Biochemist: The target is a DUF6455 domain-containing protein from Rhodobacterales, possibly one domain of it: MSDRETLRRHAGLVDKMATTLGVDLQEVAIEGSLRFDEISDAVLRCAECPNPGHCEAFLARYPAASKAPEYCRNTELLSRLIP

The starting binder is a nanobody, numbered sequentially rather than by an antibody scheme: DVQLVESGGGLVQPGGSLRLSCAASGFTFDRYLMGWFRQAPGKEREFIGTISGRGGRTWYAVSEKGRFTISRDNSKNTLYLQMNSLRPEDTAVYYCAREDLLSPDDEGAYWGQGTLVTVSS

Folding the sequences together gives this model.
Amino acid sequence: MSDRETLRRHAGLVDKMATTLGVDLQEVAIEGSLRFDEISDAVLRCAECPNPGHCEAFLARYPAASKAPEYCRNTELLSRLIP
Amino acid sequence: DVQLVESGGGLVQPGGSLRLSCAASGFTFDRYLMGWFRQAPGKEREFIGTISGRGGRTWYAVSEKGRFTISRDNSKNTLYLQMNSLRPEDTAVYYCAREDLLSPDDEGAYWGQGTLVTVSS
């Protein structure tokens, strides 16, 4: 998997994790609760994660959840955005 | 329309340094992840690294090992690549790119036309 494909994979994971927690990242950025730059930071943090396989399995198993897995590097950001 | 224009390429001796620029227009620059790639003759395009919209985080390909530094000046809509300790194997056409982080496929990526860097004695 190329490094670019890795970034795309993790962008998808960040977006899907947010959706699973009840957050639409693009909507909150448009509303001004989140800067668009914070999304790009989140993707790069996620790309450093050693557990993308577990993250994918978690997201496949749980269509909704109250919090991200403990290893998630974006827990702080996502907890700020959860309604 | 989105435009990315690289510049600053040229001939440089081994061990030398070069700074590439990428002028961006047609979009809100600080919203997007920006990256640098290169393509040597006869090889596939190779990822160098990327930088977040406001420059708070960078991500480099393992092969770069600290010789290259990506930065951006959002007041000038410009992305930079500082290359140090250049080697003949760094000879390539260098491209900047905008990444659409939430795009479902590669169609969201935009590329410049490239700038040639030649490292030779």

Where does it sit?

Structural biologist: On a mostly helical surface, where the target offers basic R4 and R8, hydrophobic L7 and L44, and acidic D37 and D41. Every structure and outcome here is a computed prediction, with no experiment behind it.

Biochemist: Does E99Q in the binder raise binding?

Structural biologist: No, it is predicted to lower it. E99 in CDR3 forms a salt bridge with target R4, and the glutamine variant cannot be placed reliably on the target. The two side chains are similar in size, so the charge probably matters.

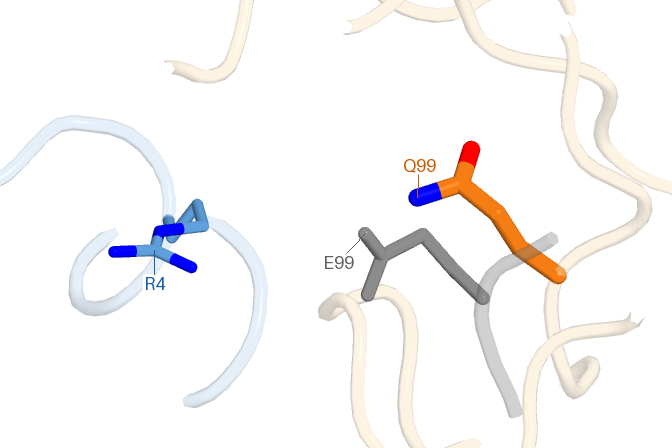
Close-up of E99Q, with the old side chain gray, the new one orange and target R4 blue. The close-ups each come from a single predicted structure, whose polar contacts are dashed; the description keeps to bonds found in a majority of the models.

Biochemist: Is G56E worth synthesizing for tighter binding?

Structural biologist: Probably not; predicted binding looks unchanged. G56 in CDR2 only grazes target D41. Glutamate brings a like charge near that aspartate, apparently at little net cost.

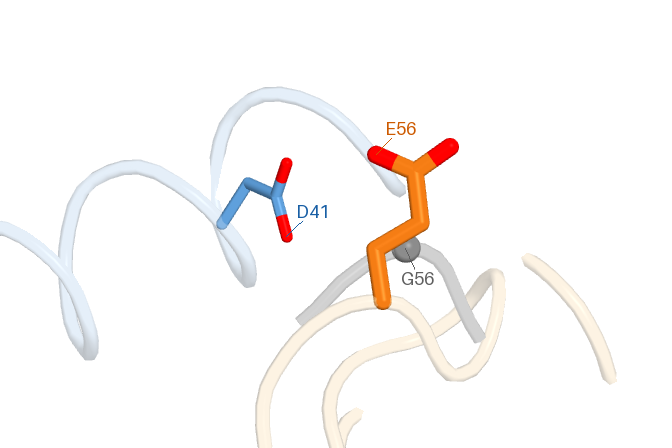
G56E beside target D41.

Biochemist: I'm worried R54Y might wreck binding. Should I be?

Structural biologist: No, it seems to leave predicted binding alone. R54 in CDR2 rests against target D37, near the positive target R35. Tyrosine hardly reaches D37, and binder R31, T50 and G53 lose contacts with target F36, L7 and S40, respectively. Relief of charge repulsion may offset those losses.

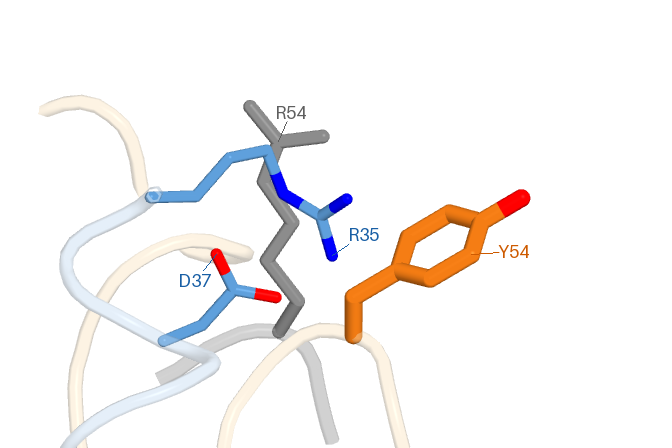
R54Y with target R35 and D37.

Biochemist: Will the target be bound less tightly after D30K?

Structural biologist: Yes, less tightly, by prediction. D30 in CDR1 just brushes target D37, and the lysine variant has no dependable bound arrangement. So faint a contact doesn't explain the loss.

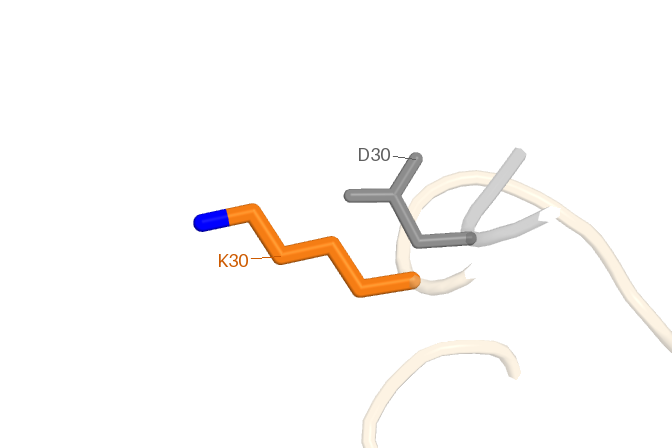
D30K, with no target residue near enough to draw.

Biochemist: Tell me whether L101G raises binding.

Structural biologist: It doesn't; computed binding falls. L101 in CDR3 lightly touches target A11 and V43, and with glycine the binder's placement becomes uncertain. Removing the side chain may loosen the loop and uncover hydrophobic surface.

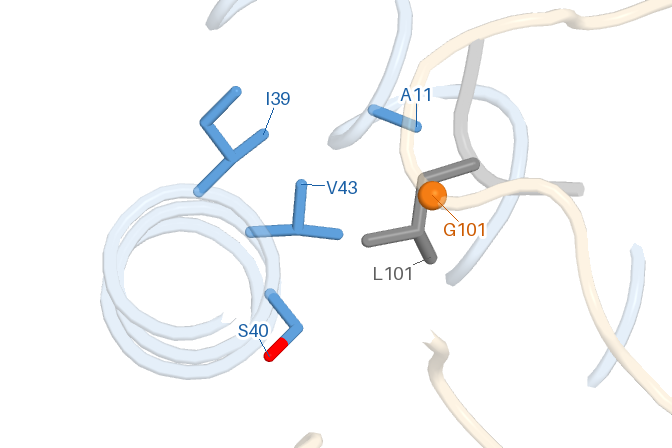
L101G with target A11, I39, S40 and V43.

Biochemist: Is the L101F variant worth making?

Structural biologist: Yes, likely so: it is predicted to bind better, and it replaces the start as the running best. Where leucine skims the surface, phenylalanine lies against target R4, L7 and R8. Its broad ring probably suits the leucine and the aliphatic stems of the arginines.

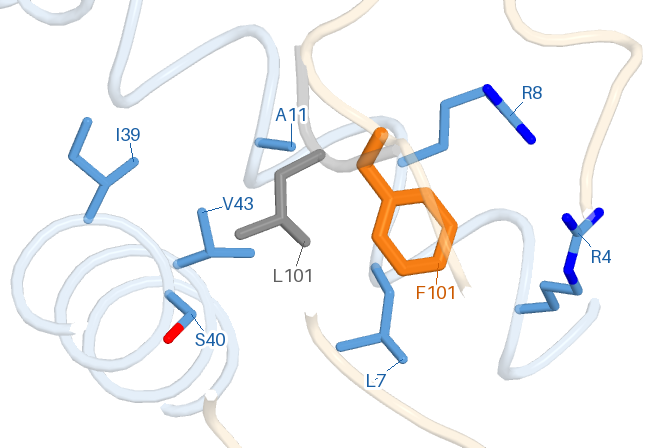
L101F among target residues including R4, L7 and R8.

Biochemist: Should I fear that adding L102F ruins binding?

Structural biologist: No, it is expected to enhance it greatly, and it carries forward. In the running best, this CDR3 leucine contacts target A11. Phenylalanine reaches target A11, D15, I39 and V43, although binder W59 loses touch with target D3. The ring seems to fill a largely hydrophobic patch between helices.

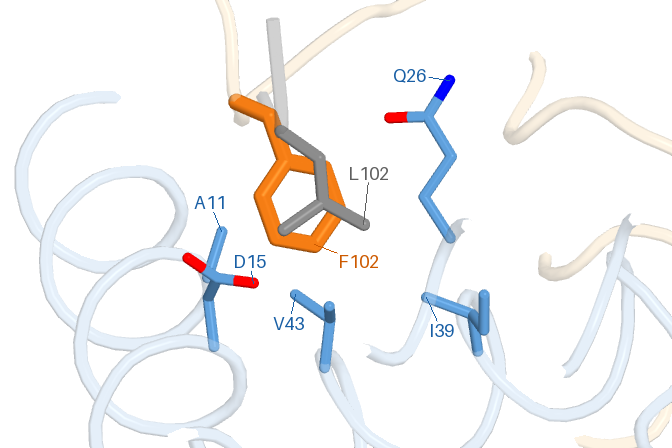
L102F with target A11, D15, Q26, I39 and V43.

Biochemist: With both phenylalanines present, does R54Y loosen binding?

Structural biologist: Yes, the predicted loss is large. In this background R54 forms a salt bridge with target D37. Tyrosine still leans on D37 but cannot pair with its charge, which may be why a previously neutral substitution now hurts.

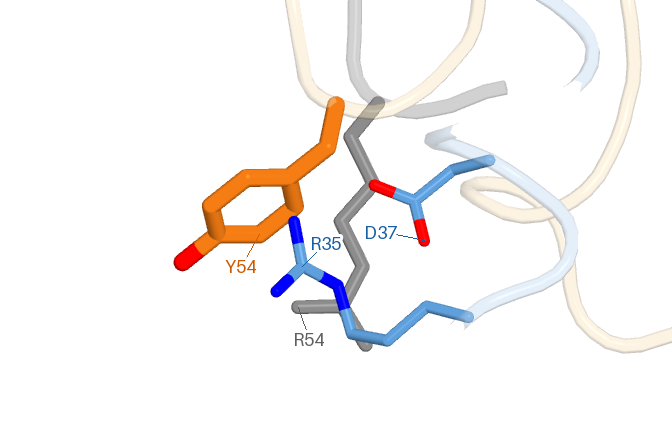
R54Y near target R35 and D37.

Biochemist: Does A109D raise binding?

Structural biologist: It does in the prediction, and it joins the running best. A109 in CDR3 has no consistent partner, whereas aspartate forms a salt bridge with target R4. Binder E99 and D106 engage that arginine from the start, and it appears to welcome another carboxylate.

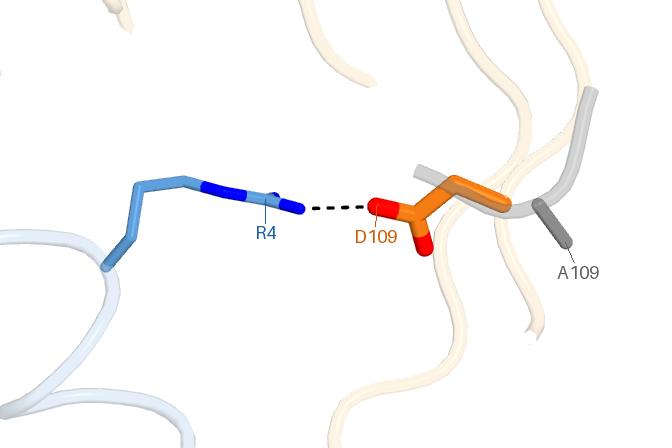
A109D with target R4.

Biochemist: Would T58K be worth synthesizing?

Structural biologist: Probably not; modelled binding stays about level. Threonine and lysine at this CDR2 position both merely skim target L44, so the new charge finds no partner.

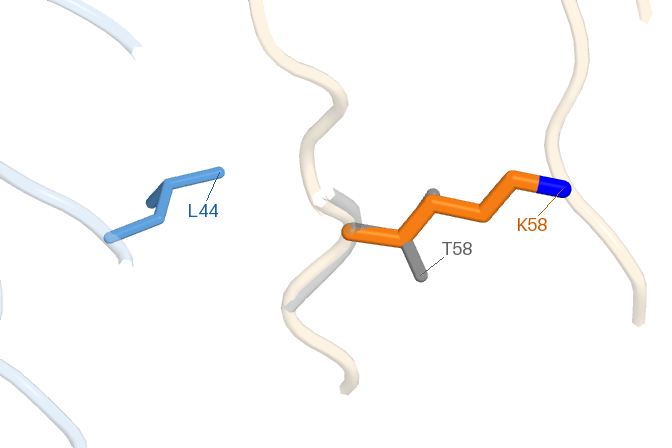
T58K beside target L44.

Biochemist: R31A removes a long side chain. Should I worry?

Structural biologist: No, predicted binding holds steady, though the running best keeps arginine. Either residue at this CDR1 position contacts target F36, suggesting that the charged tip contributes little.

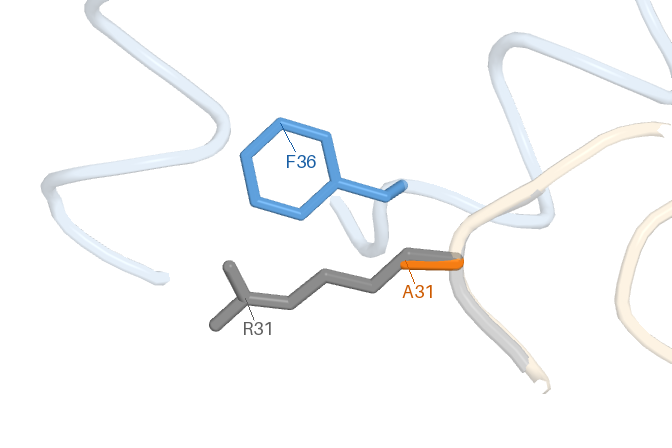
R31A with target F36.

Biochemist: Is the target held less tightly after S52N?

Structural biologist: Yes, far less tightly, as computed. S52 in CDR2 sits against target S40 and D41 and hydrogen-bonds to D41. Asparagine keeps all of this, and binder R57 gains a salt bridge to D41, so the contacts don't account for the drop. The larger amide may simply fit poorly.

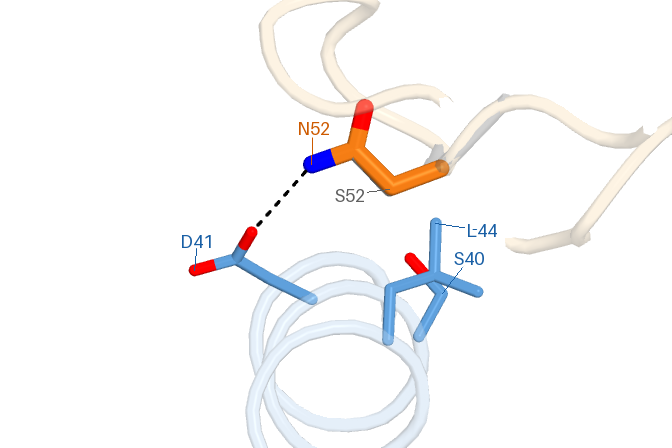
S52N with target S40, D41 and L44.

Biochemist: Say whether F101W strengthens binding.

Structural biologist: It doesn't; predicted binding drops sharply. Phenylalanine nestles against target R4, L7 and R8, while the tryptophan variant yields no trustworthy complex. With glycine and leucine also inferior, this spot seems to suit a single ring.

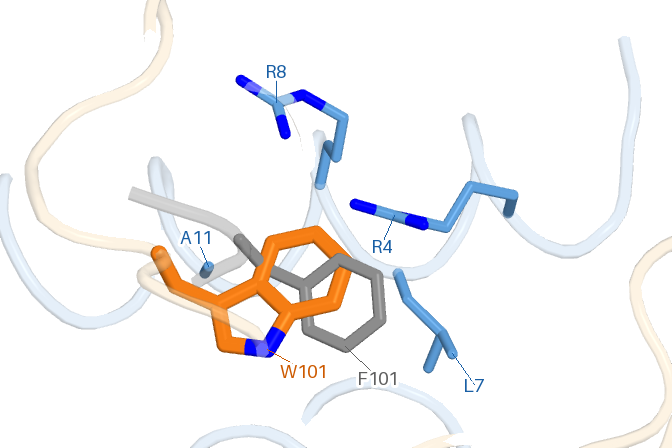
F101W with target R4, L7, R8 and A11.

Biochemist: Is D30S worth making if I want tighter binding?

Structural biologist: No, it is expected to bind worse. Serine, like aspartate, scarcely meets target D37, but binder S103 loses a backbone hydrogen bond to target R8. Since lysine also hurts here, D30 may support the binding conformation indirectly.

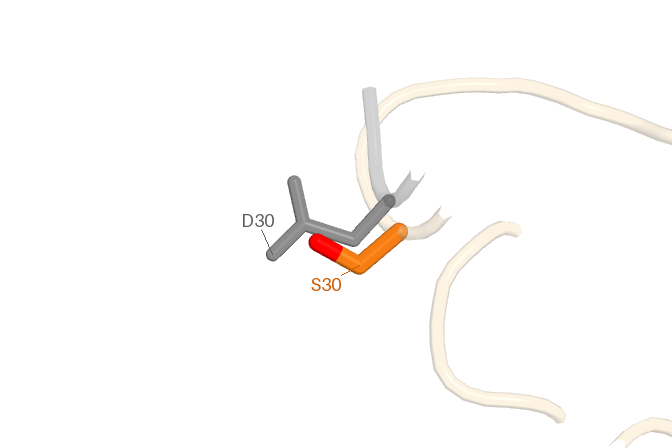
D30S, with no target residue close enough to show.

Biochemist: I'm concerned G56N could damage binding. Is that justified?

Structural biologist: Yes, binding is predicted to worsen. Unlike glycine, asparagine hydrogen-bonds to target D41, and binder R57 gains a salt bridge there too. However, binder S52 loses its hydrogen bond and packing with D41, probably a poor exchange.

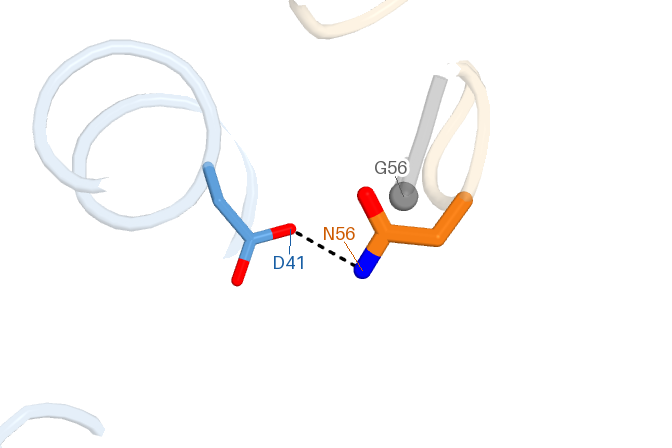
G56N beside target D41.

Biochemist: Now that the binder carries D109, will R54Y weaken its hold?

Structural biologist: Yes, modelled binding is weaker. Tyrosine lies against target R35 and D37 and makes a backbone hydrogen bond to D37. These apparently don't repay the loss of arginine's salt bridge to that aspartate.

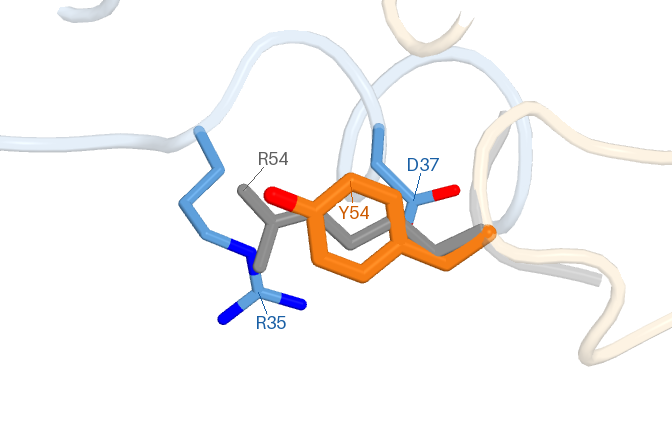
R54Y alongside target R35 and D37.

Biochemist: Does F102Y improve binding?

Structural biologist: No, it greatly lowers predicted binding. Tyrosine keeps the contacts with target A11 and I39 but loses D15 and V43. Its hydroxyl may be costly to bury, or may push the ring out of position.

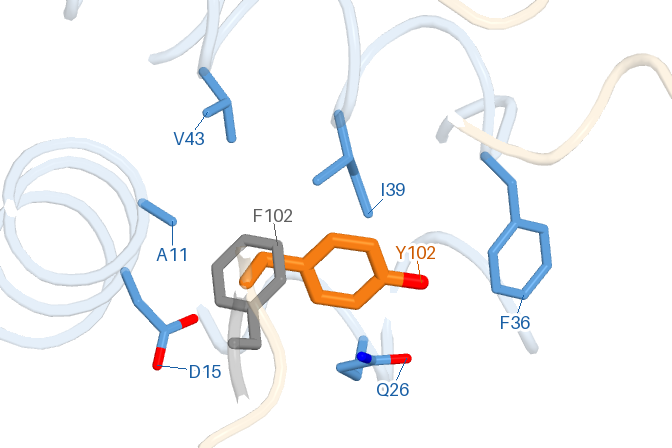
F102Y among target residues including A11, D15, I39 and V43.

Biochemist: Is the G56S variant worth synthesizing?

Structural biologist: Yes, likely worth it: predicted binding improves, making this the running best. Serine turns glycine's glancing contact with target D41 into a hydrogen bond, while binder S52 keeps its own. A small hydroxyl seems to fit, whereas asparagine disrupts S52 and glutamate offers only a like charge.

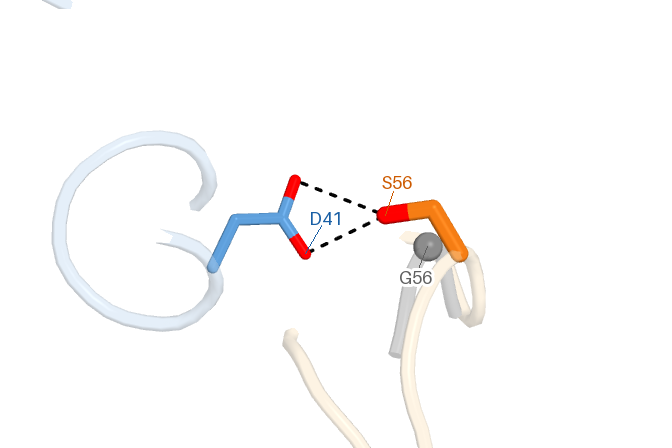
G56S with target D41.

Biochemist: Which design is best overall?

Structural biologist: The one combining G56S, L101F, L102F and A109D, which has a confidently modelled interface and is predicted to bind far better than the start: DVQLVESGGGLVQPGGSLRLSCAASGFTFDRYLMGWFRQAPGKEREFIGTISGRGSRTWYAVSEKGRFTISRDNSKNTLYLQMNSLRPEDTAVYYCAREDFFSPDDEGDYWGQGTLVTVSS

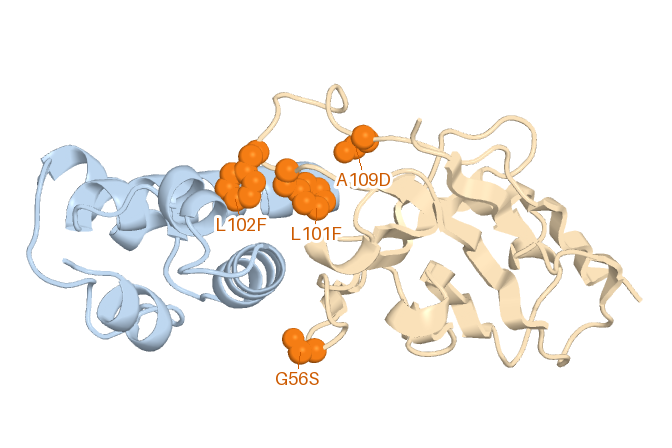
The whole final complex, with the target pale blue, the binder pale orange and side chains that differ from the start as orange spheres.

Biochemist: So what does this target want from a binder?

Structural biologist: In CDR3, the predictions favor phenylalanine at 101, against target R4, L7 and R8, and at 102, across target A11, D15, I39 and V43. They also favor acidic side chains at 99 and 109 around target R4, alongside binder D106, which pairs with both R4 and R8.

In CDR2, they favor serines at 52 and 56 to hydrogen-bond with target D41, and arginine at 54 to pair with target D37. Binder positions 31 and 58 tolerate the substitutions tried, whereas D30 is best kept despite its slight contact.

They argue against glycine or tryptophan at 101, tyrosine at 102, asparagine at 52 or 56, and giving up the salt bridges at 54 or 99.